Engineer: The target is an EthD domain-containing protein from Chaetothyriales fungi, possibly just one domain of it.

Target sequence: MTFHVQVLYPNDEGAKFDLDYYVKTHMPLVVEKWSKYGLKGYNVTEYKPGPDGAKPKYSTSGTLIWDKPEDVQTAMGSGDDAAAIFGDIPNFSNVQPIILSGPIVDSK

Starting 66-residue minibinder: QEEEEVLELLDDFGGDEEKQEAMKKILRKIIKKHHHHKKKKKKKLKFIARFIKRFFKSINDYLNSQ

Where is the site?

Analyst: It spans target helices carrying Met76, Ala83 and Phe86, and a strand running from Ile98 to Pro103. The binder meets it with its second and third helices. All structures and effects here come from comparing predicted interfaces, not from measurement.

Engineer: What does the binder mutation Ile59Val do? That third-helix isoleucine touches the target's Phe3, Pro69, Val72 and Gln73.

Analyst: It is predicted to be harmless, with no gain, so the start remains the current lead. Valine keeps only Phe3 and Val72, which apparently suffices.

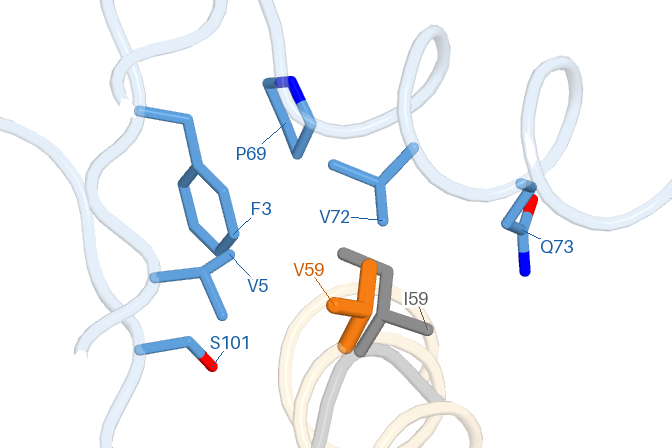
Ile59Val near target Phe3 and Val72, with the old side chain gray, the new orange and target residues blue. Dashes in these pictures mark polar contacts in a single prediction; the text goes by what most predictions agree on, which may be fewer bonds.

Engineer: And Arg54Thr? This third-helix arginine lies against target Gln96 and Pro97, hydrogen-bonding to the latter's backbone.

Analyst: Predicted binding hardly changes. Threonine touches Ile99 instead, so the hydrogen bond seems dispensable.

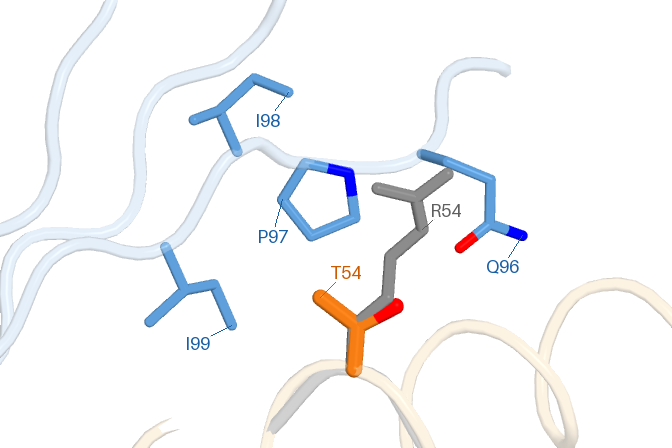
Arg54Thr beside target Gln96, Pro97 and Ile99.

Engineer: What about Ile26Arg, in the second helix? Isoleucine rests on target Met76, Ala82 and Ala83.

Analyst: That is computed to be strongly unfavorable, and no reliable binding arrangement emerges. A long, charged side chain probably cannot settle on this nonpolar patch.

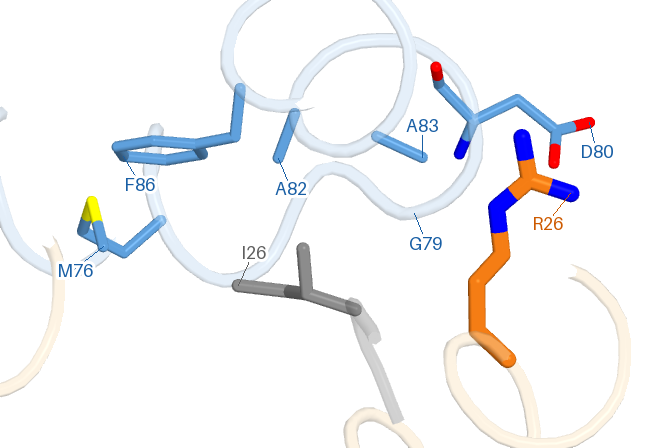
Ile26Arg, overlaid on the earlier pose, near target Met76, Ala82 and Ala83.

Engineer: How about Ile26Pro, Phe51Leu and Phe56Ala together? In the third helix, Phe51 contacts target Tyr9, Phe86, Ile89 and Pro97, while Phe56 covers Met76.

Analyst: The modelled interface deteriorates. Leu51 loses Tyr9, Pro26 loses Met76, and Ala56 only grazes it, though binder Met23 now reaches it. Thinner packing or proline's disturbance of the helix could be responsible.

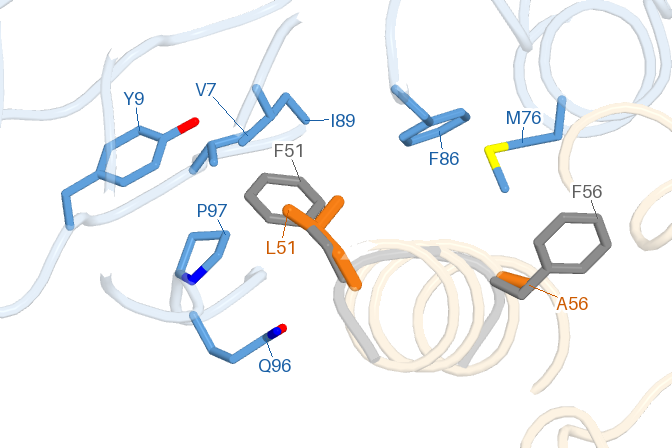
Phe51Leu and Phe56Ala with target Tyr9, Met76 and Phe86.

Engineer: Take Phe47Glu, Arg50Ser and Ile52Val, all in the third helix. Phe47 lies against target Ile89, Pro90, Asn94, Val95 and Gln96; Arg50 skims Gln96; Ile52 touches Phe86.

Analyst: They are predicted to weaken binding greatly, leaving the binder's placement uncertain. Burying a charge where the ring sat is a plausible cause, but no mutation is isolated.

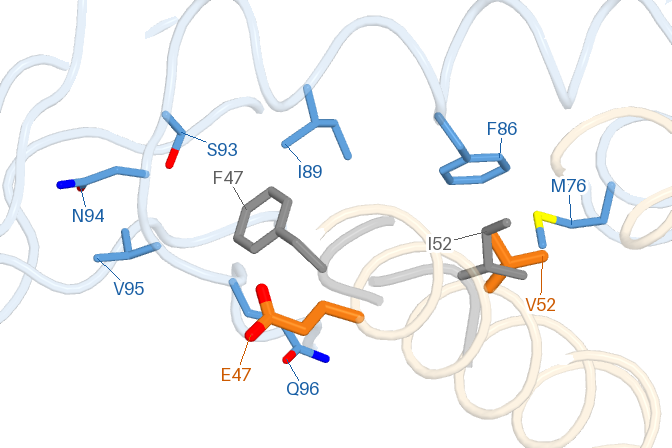
Phe47Glu and Ile52Val near target Phe86, Ile89 and Val95.

Engineer: What of Ile26Val, Lys29Tyr and Arg54Ser? The second helix's Lys29 touches target Gly79, Asp80 and Ala83, forming a salt bridge with Asp80.

Analyst: This variant is expected to reduce affinity. Tyr29 keeps those neighbors without the salt bridge, Val26 loses Met76, and Ser54 scarcely reaches Ile99. Small losses may be adding up.

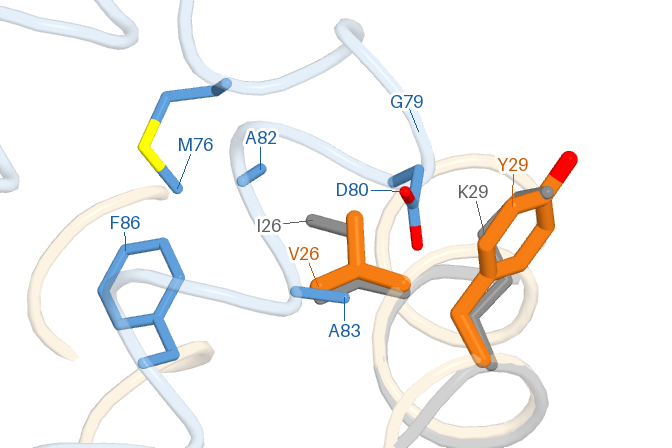
Ile26Val and Lys29Tyr facing target Met76, Asp80 and Ala83.

Engineer: And Lys19Pro, Lys29Ser and Phe51Trp? Lys19, also in the second helix, just brushes target Gln73.

Analyst: The combination is computed to be neutral, so we keep the starting design. Pro19 has no lasting target contact, Ser29 hydrogen-bonds to Asp80, and Trp51 adds Val7 to phenylalanine's contacts. There appears to be room for a larger ring.

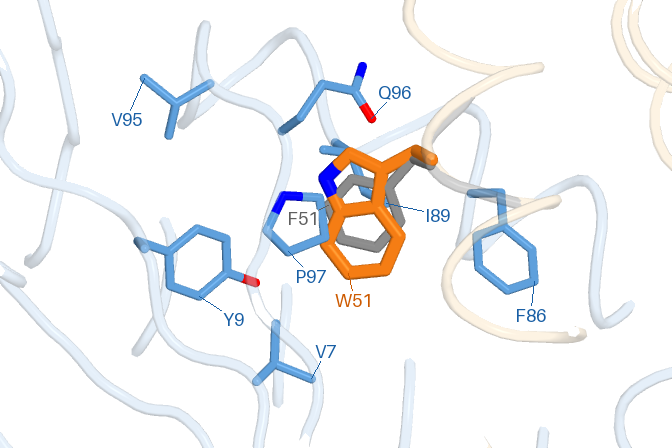
Phe51Trp among target Val7, Tyr9, Phe86 and Ile89.

Engineer: What happens with Lys29Ile and Tyr62Met? Tyr62, late in the third helix, touches target Phe3, Pro69 and Pro103.

Analyst: The modelled interface improves, making this the current lead. Ile29 keeps lysine's neighbors without the salt bridge, Met62 retains only Phe3, and binder Ile26 gains Phe86. Isoleucine may suit the small Gly79 and Ala83, though the paired mutations share the credit.

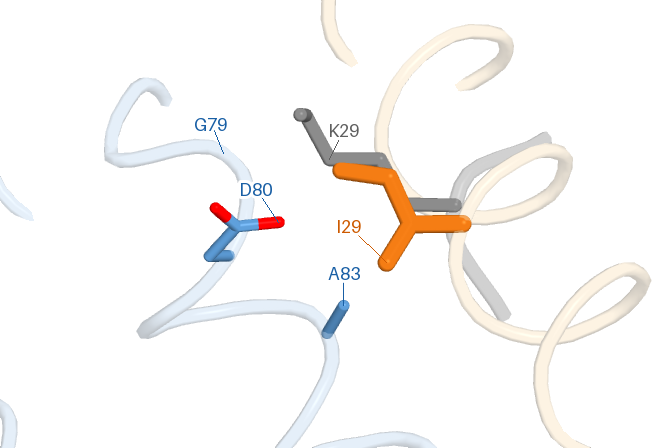
Lys29Ile against target Gly79, Asp80 and Ala83.

Engineer: On that lead, what do Lys19Glu, Phe47Asn and Arg54Gln do? The old residues still brush target Gln73, cover the Pro90 region and bond to Pro97, respectively.

Analyst: They are predicted to be very harmful. Asn47 retains only a faint touch on Gln96, Gln54 shifts to Ile99, and binder Phe51 loses its backbone hydrogen bond to Gln96. Since threonine was tolerated at 54, losing the ring at 47 is the likelier cause.

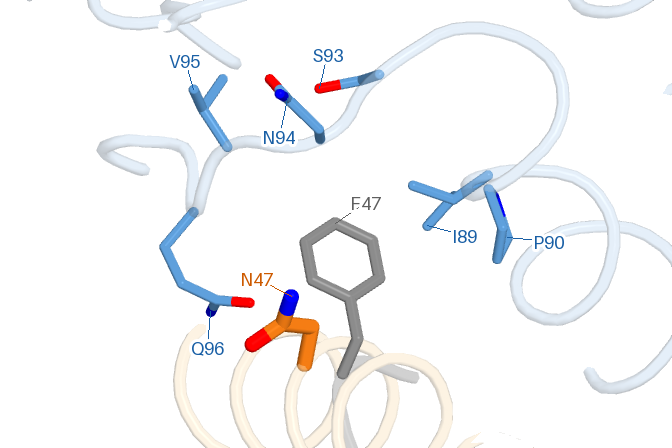
Phe47Asn near target Pro90, Val95 and Gln96.

Engineer: Consider Phe51Trp, Phe56Thr and Leu63Val. Leu63, near the binder's end, contacts target Pro69 and Gln73.

Analyst: Together they are computed to be unfavorable. Trp51 again reaches Val7, but Thr56 largely leaves Met76 and Val63 loses Pro69. Tryptophan appeared in a neutral variant, so suspicion falls on the smaller side chains.

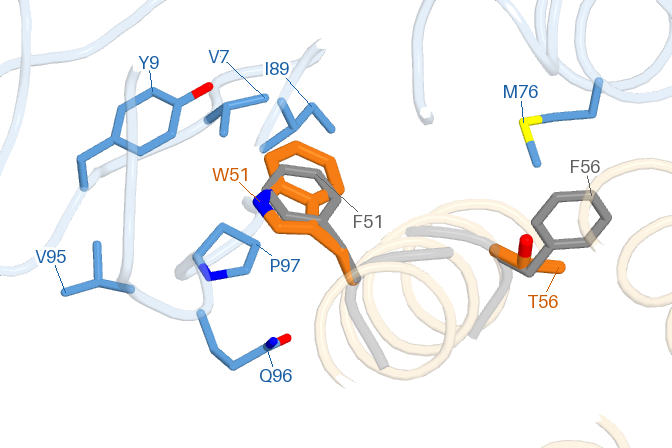
Phe51Trp and Phe56Thr with target Val7, Tyr9 and Met76.

Engineer: How do Phe47Leu, Arg54Ile and Ile59Leu fare? In the current lead, Ile59 touches target Val5, Val72 and Met76.

Analyst: Binding is predicted to weaken. Leu47 loses Ile89 and Gln96, including a backbone hydrogen bond; Ile54 loses Pro97; Leu59 trades Val5 for Gln73. A looser hold around Gln96 may explain it.

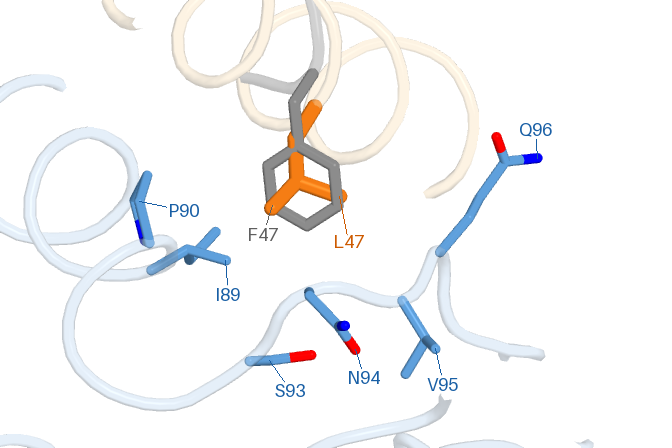
Phe47Leu beside target Pro90, Asn94 and Val95.

Engineer: And Ile29Leu with Arg50Tyr? Ile29 lies over target Gly79, Asp80 and Ala83, while Arg50 hardly reaches Gln96.

Analyst: The pair is expected to reduce affinity. Both keep essentially the same contacts, although binder Arg54 loses its hydrogen bond to Pro97. The contacts offer no clear explanation.

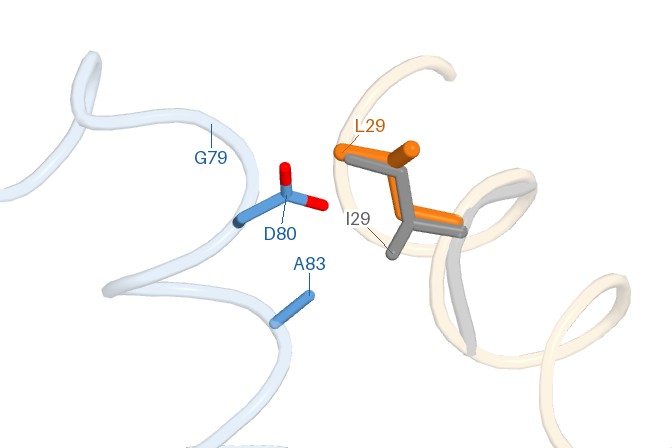
Ile29Leu over target Gly79, Asp80 and Ala83.

Engineer: What about Phe47His, Asn60Tyr and Met62Tyr? Phe47 covers the Pro90 region, Asn60 in the third helix grazes target Gln73 and Met76, and Met62 touches Phe3.

Analyst: This variant is predicted to strengthen binding and becomes the current lead. His47 loses Ile89 but keeps Pro90, Asn94 and Val95, adding hydrogen bonds to Gln96 and the Ser93 backbone. Tyr60 lies against Met76 and hydrogen-bonds to Gln73, while the restored Tyr62 regains Pro69 and Pro103. Rings that also hydrogen-bond may suit these partly polar surfaces, though the contributions cannot be separated.

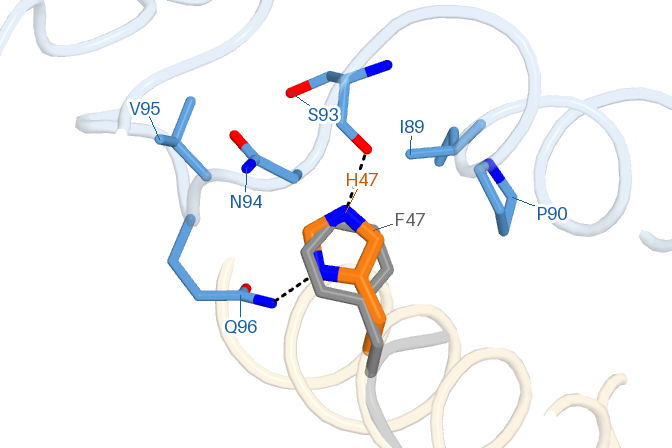
Phe47His with target Pro90, Ser93 and Gln96.

Engineer: Does Leu9Ile matter? This first-helix leucine makes no stable target contact.

Analyst: It is computed to make no real difference and is not kept. Isoleucine also stays clear of the target, which probably explains that.

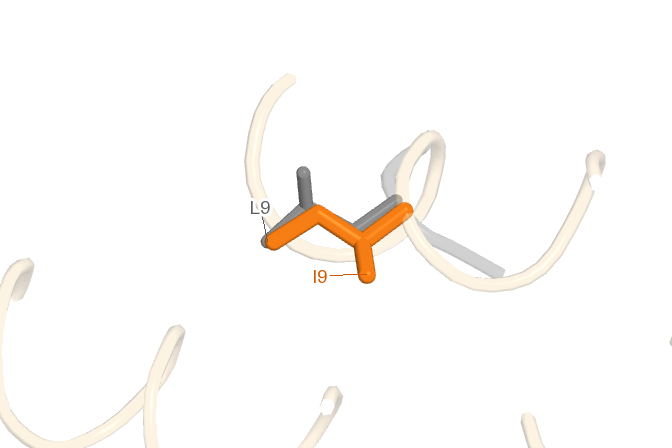
Leu9Ile, with no target residue close enough to draw.

Engineer: And Lys38Gly, in a binder loop? That lysine makes no stable target contact either.

Analyst: It is expected to enhance affinity and joins the current lead. Glycine gains no contact, so the interface does not explain this. Its flexibility might help the loop turn between helices.

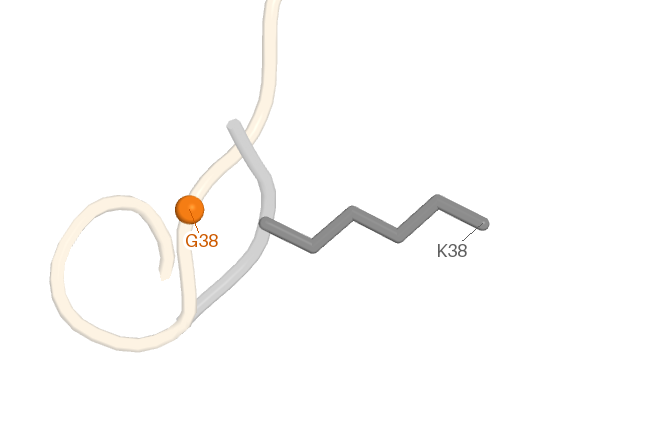
Lys38Gly, with no target residue within drawing range.

Engineer: What does Ile26Val do alone? Ile26 now touches target Ala82, Ala83 and Phe86.

Analyst: The modelled interface holds about level, and isoleucine stays. Valine loses Phe86, but binder Phe56 picks it up, perhaps compensating.

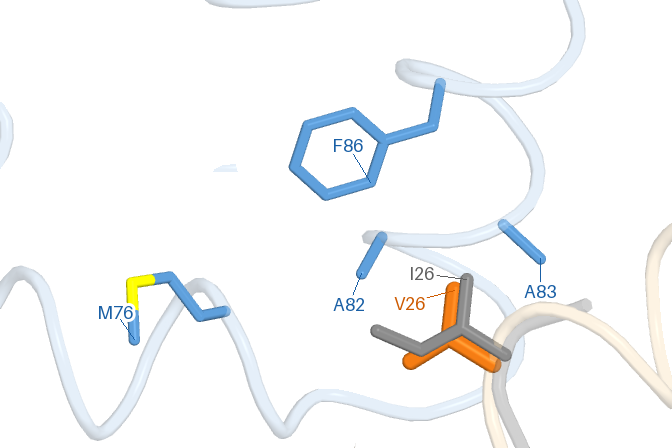
Ile26Val near target Ala82, Ala83 and Phe86.

Engineer: How about Phe55Met and Ser58Val, in the third helix? Phe55 nestles among target Val5, Trp34, Val72, Met76, Phe86 and Ile99; Ser58 touches Ile99 and hydrogen-bonds to Ser101.

Analyst: They are predicted to be harmless but offer no advantage, so neither is kept. Met55 retains Met76, Phe86 and Ile99, and Val58 keeps Ile99 without the hydrogen bonds. The remaining nonpolar packing seems sufficient.

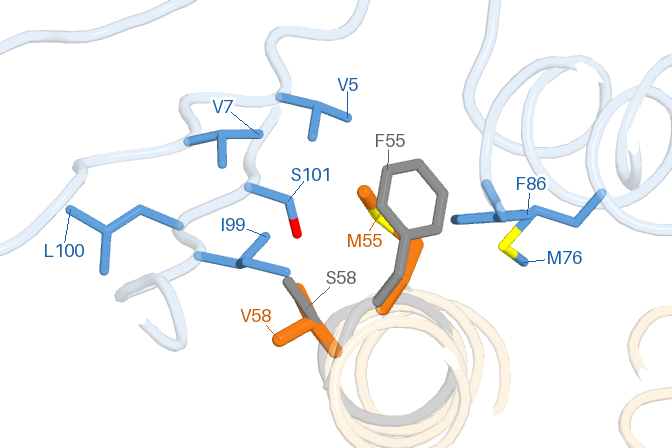
Phe55Met and Ser58Val with target Met76, Phe86, Ile99 and Ser101.

Engineer: Which design is best overall?

Analyst: The one carrying Lys29Ile, Lys38Gly, Phe47His and Asn60Tyr, with Tyr62 restored. Its interface is confidently modelled, and its predicted binding is far stronger than the start's.

Final sequence: QEEEEVLELLDDFGGDEEKQEAMKKILRIIIKKHHHHGKKKKKKLKHIARFIKRFFKSIYDYLNSQ

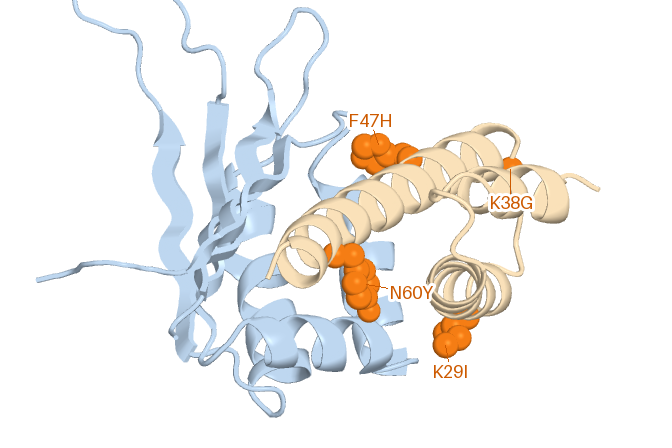
The final complex, target pale blue and binder pale orange, with side chains that differ from the start as orange spheres.

Engineer: So what does this target want from a binder?

Analyst: The predictions favor a nonpolar center: isoleucines at binder positions 26, 29 and 30 around target Ala83, and large hydrophobic residues at 51, 55 and 56 around Met76 and Phe86. At the edges they favor rings, with histidine at 47 near Gln96 and tyrosines at 60 and 62 near Gln73 and Pro103. Glycine suits loop position 38, while 54 and 59 tolerate some trimming.

They argue against arginine at 26 and, less certainly because other mutations came along, against removing the ring at 47 or shrinking 56. Neither the salt bridge to target Asp80 nor the hydrogen bonds to Ser101 appear essential.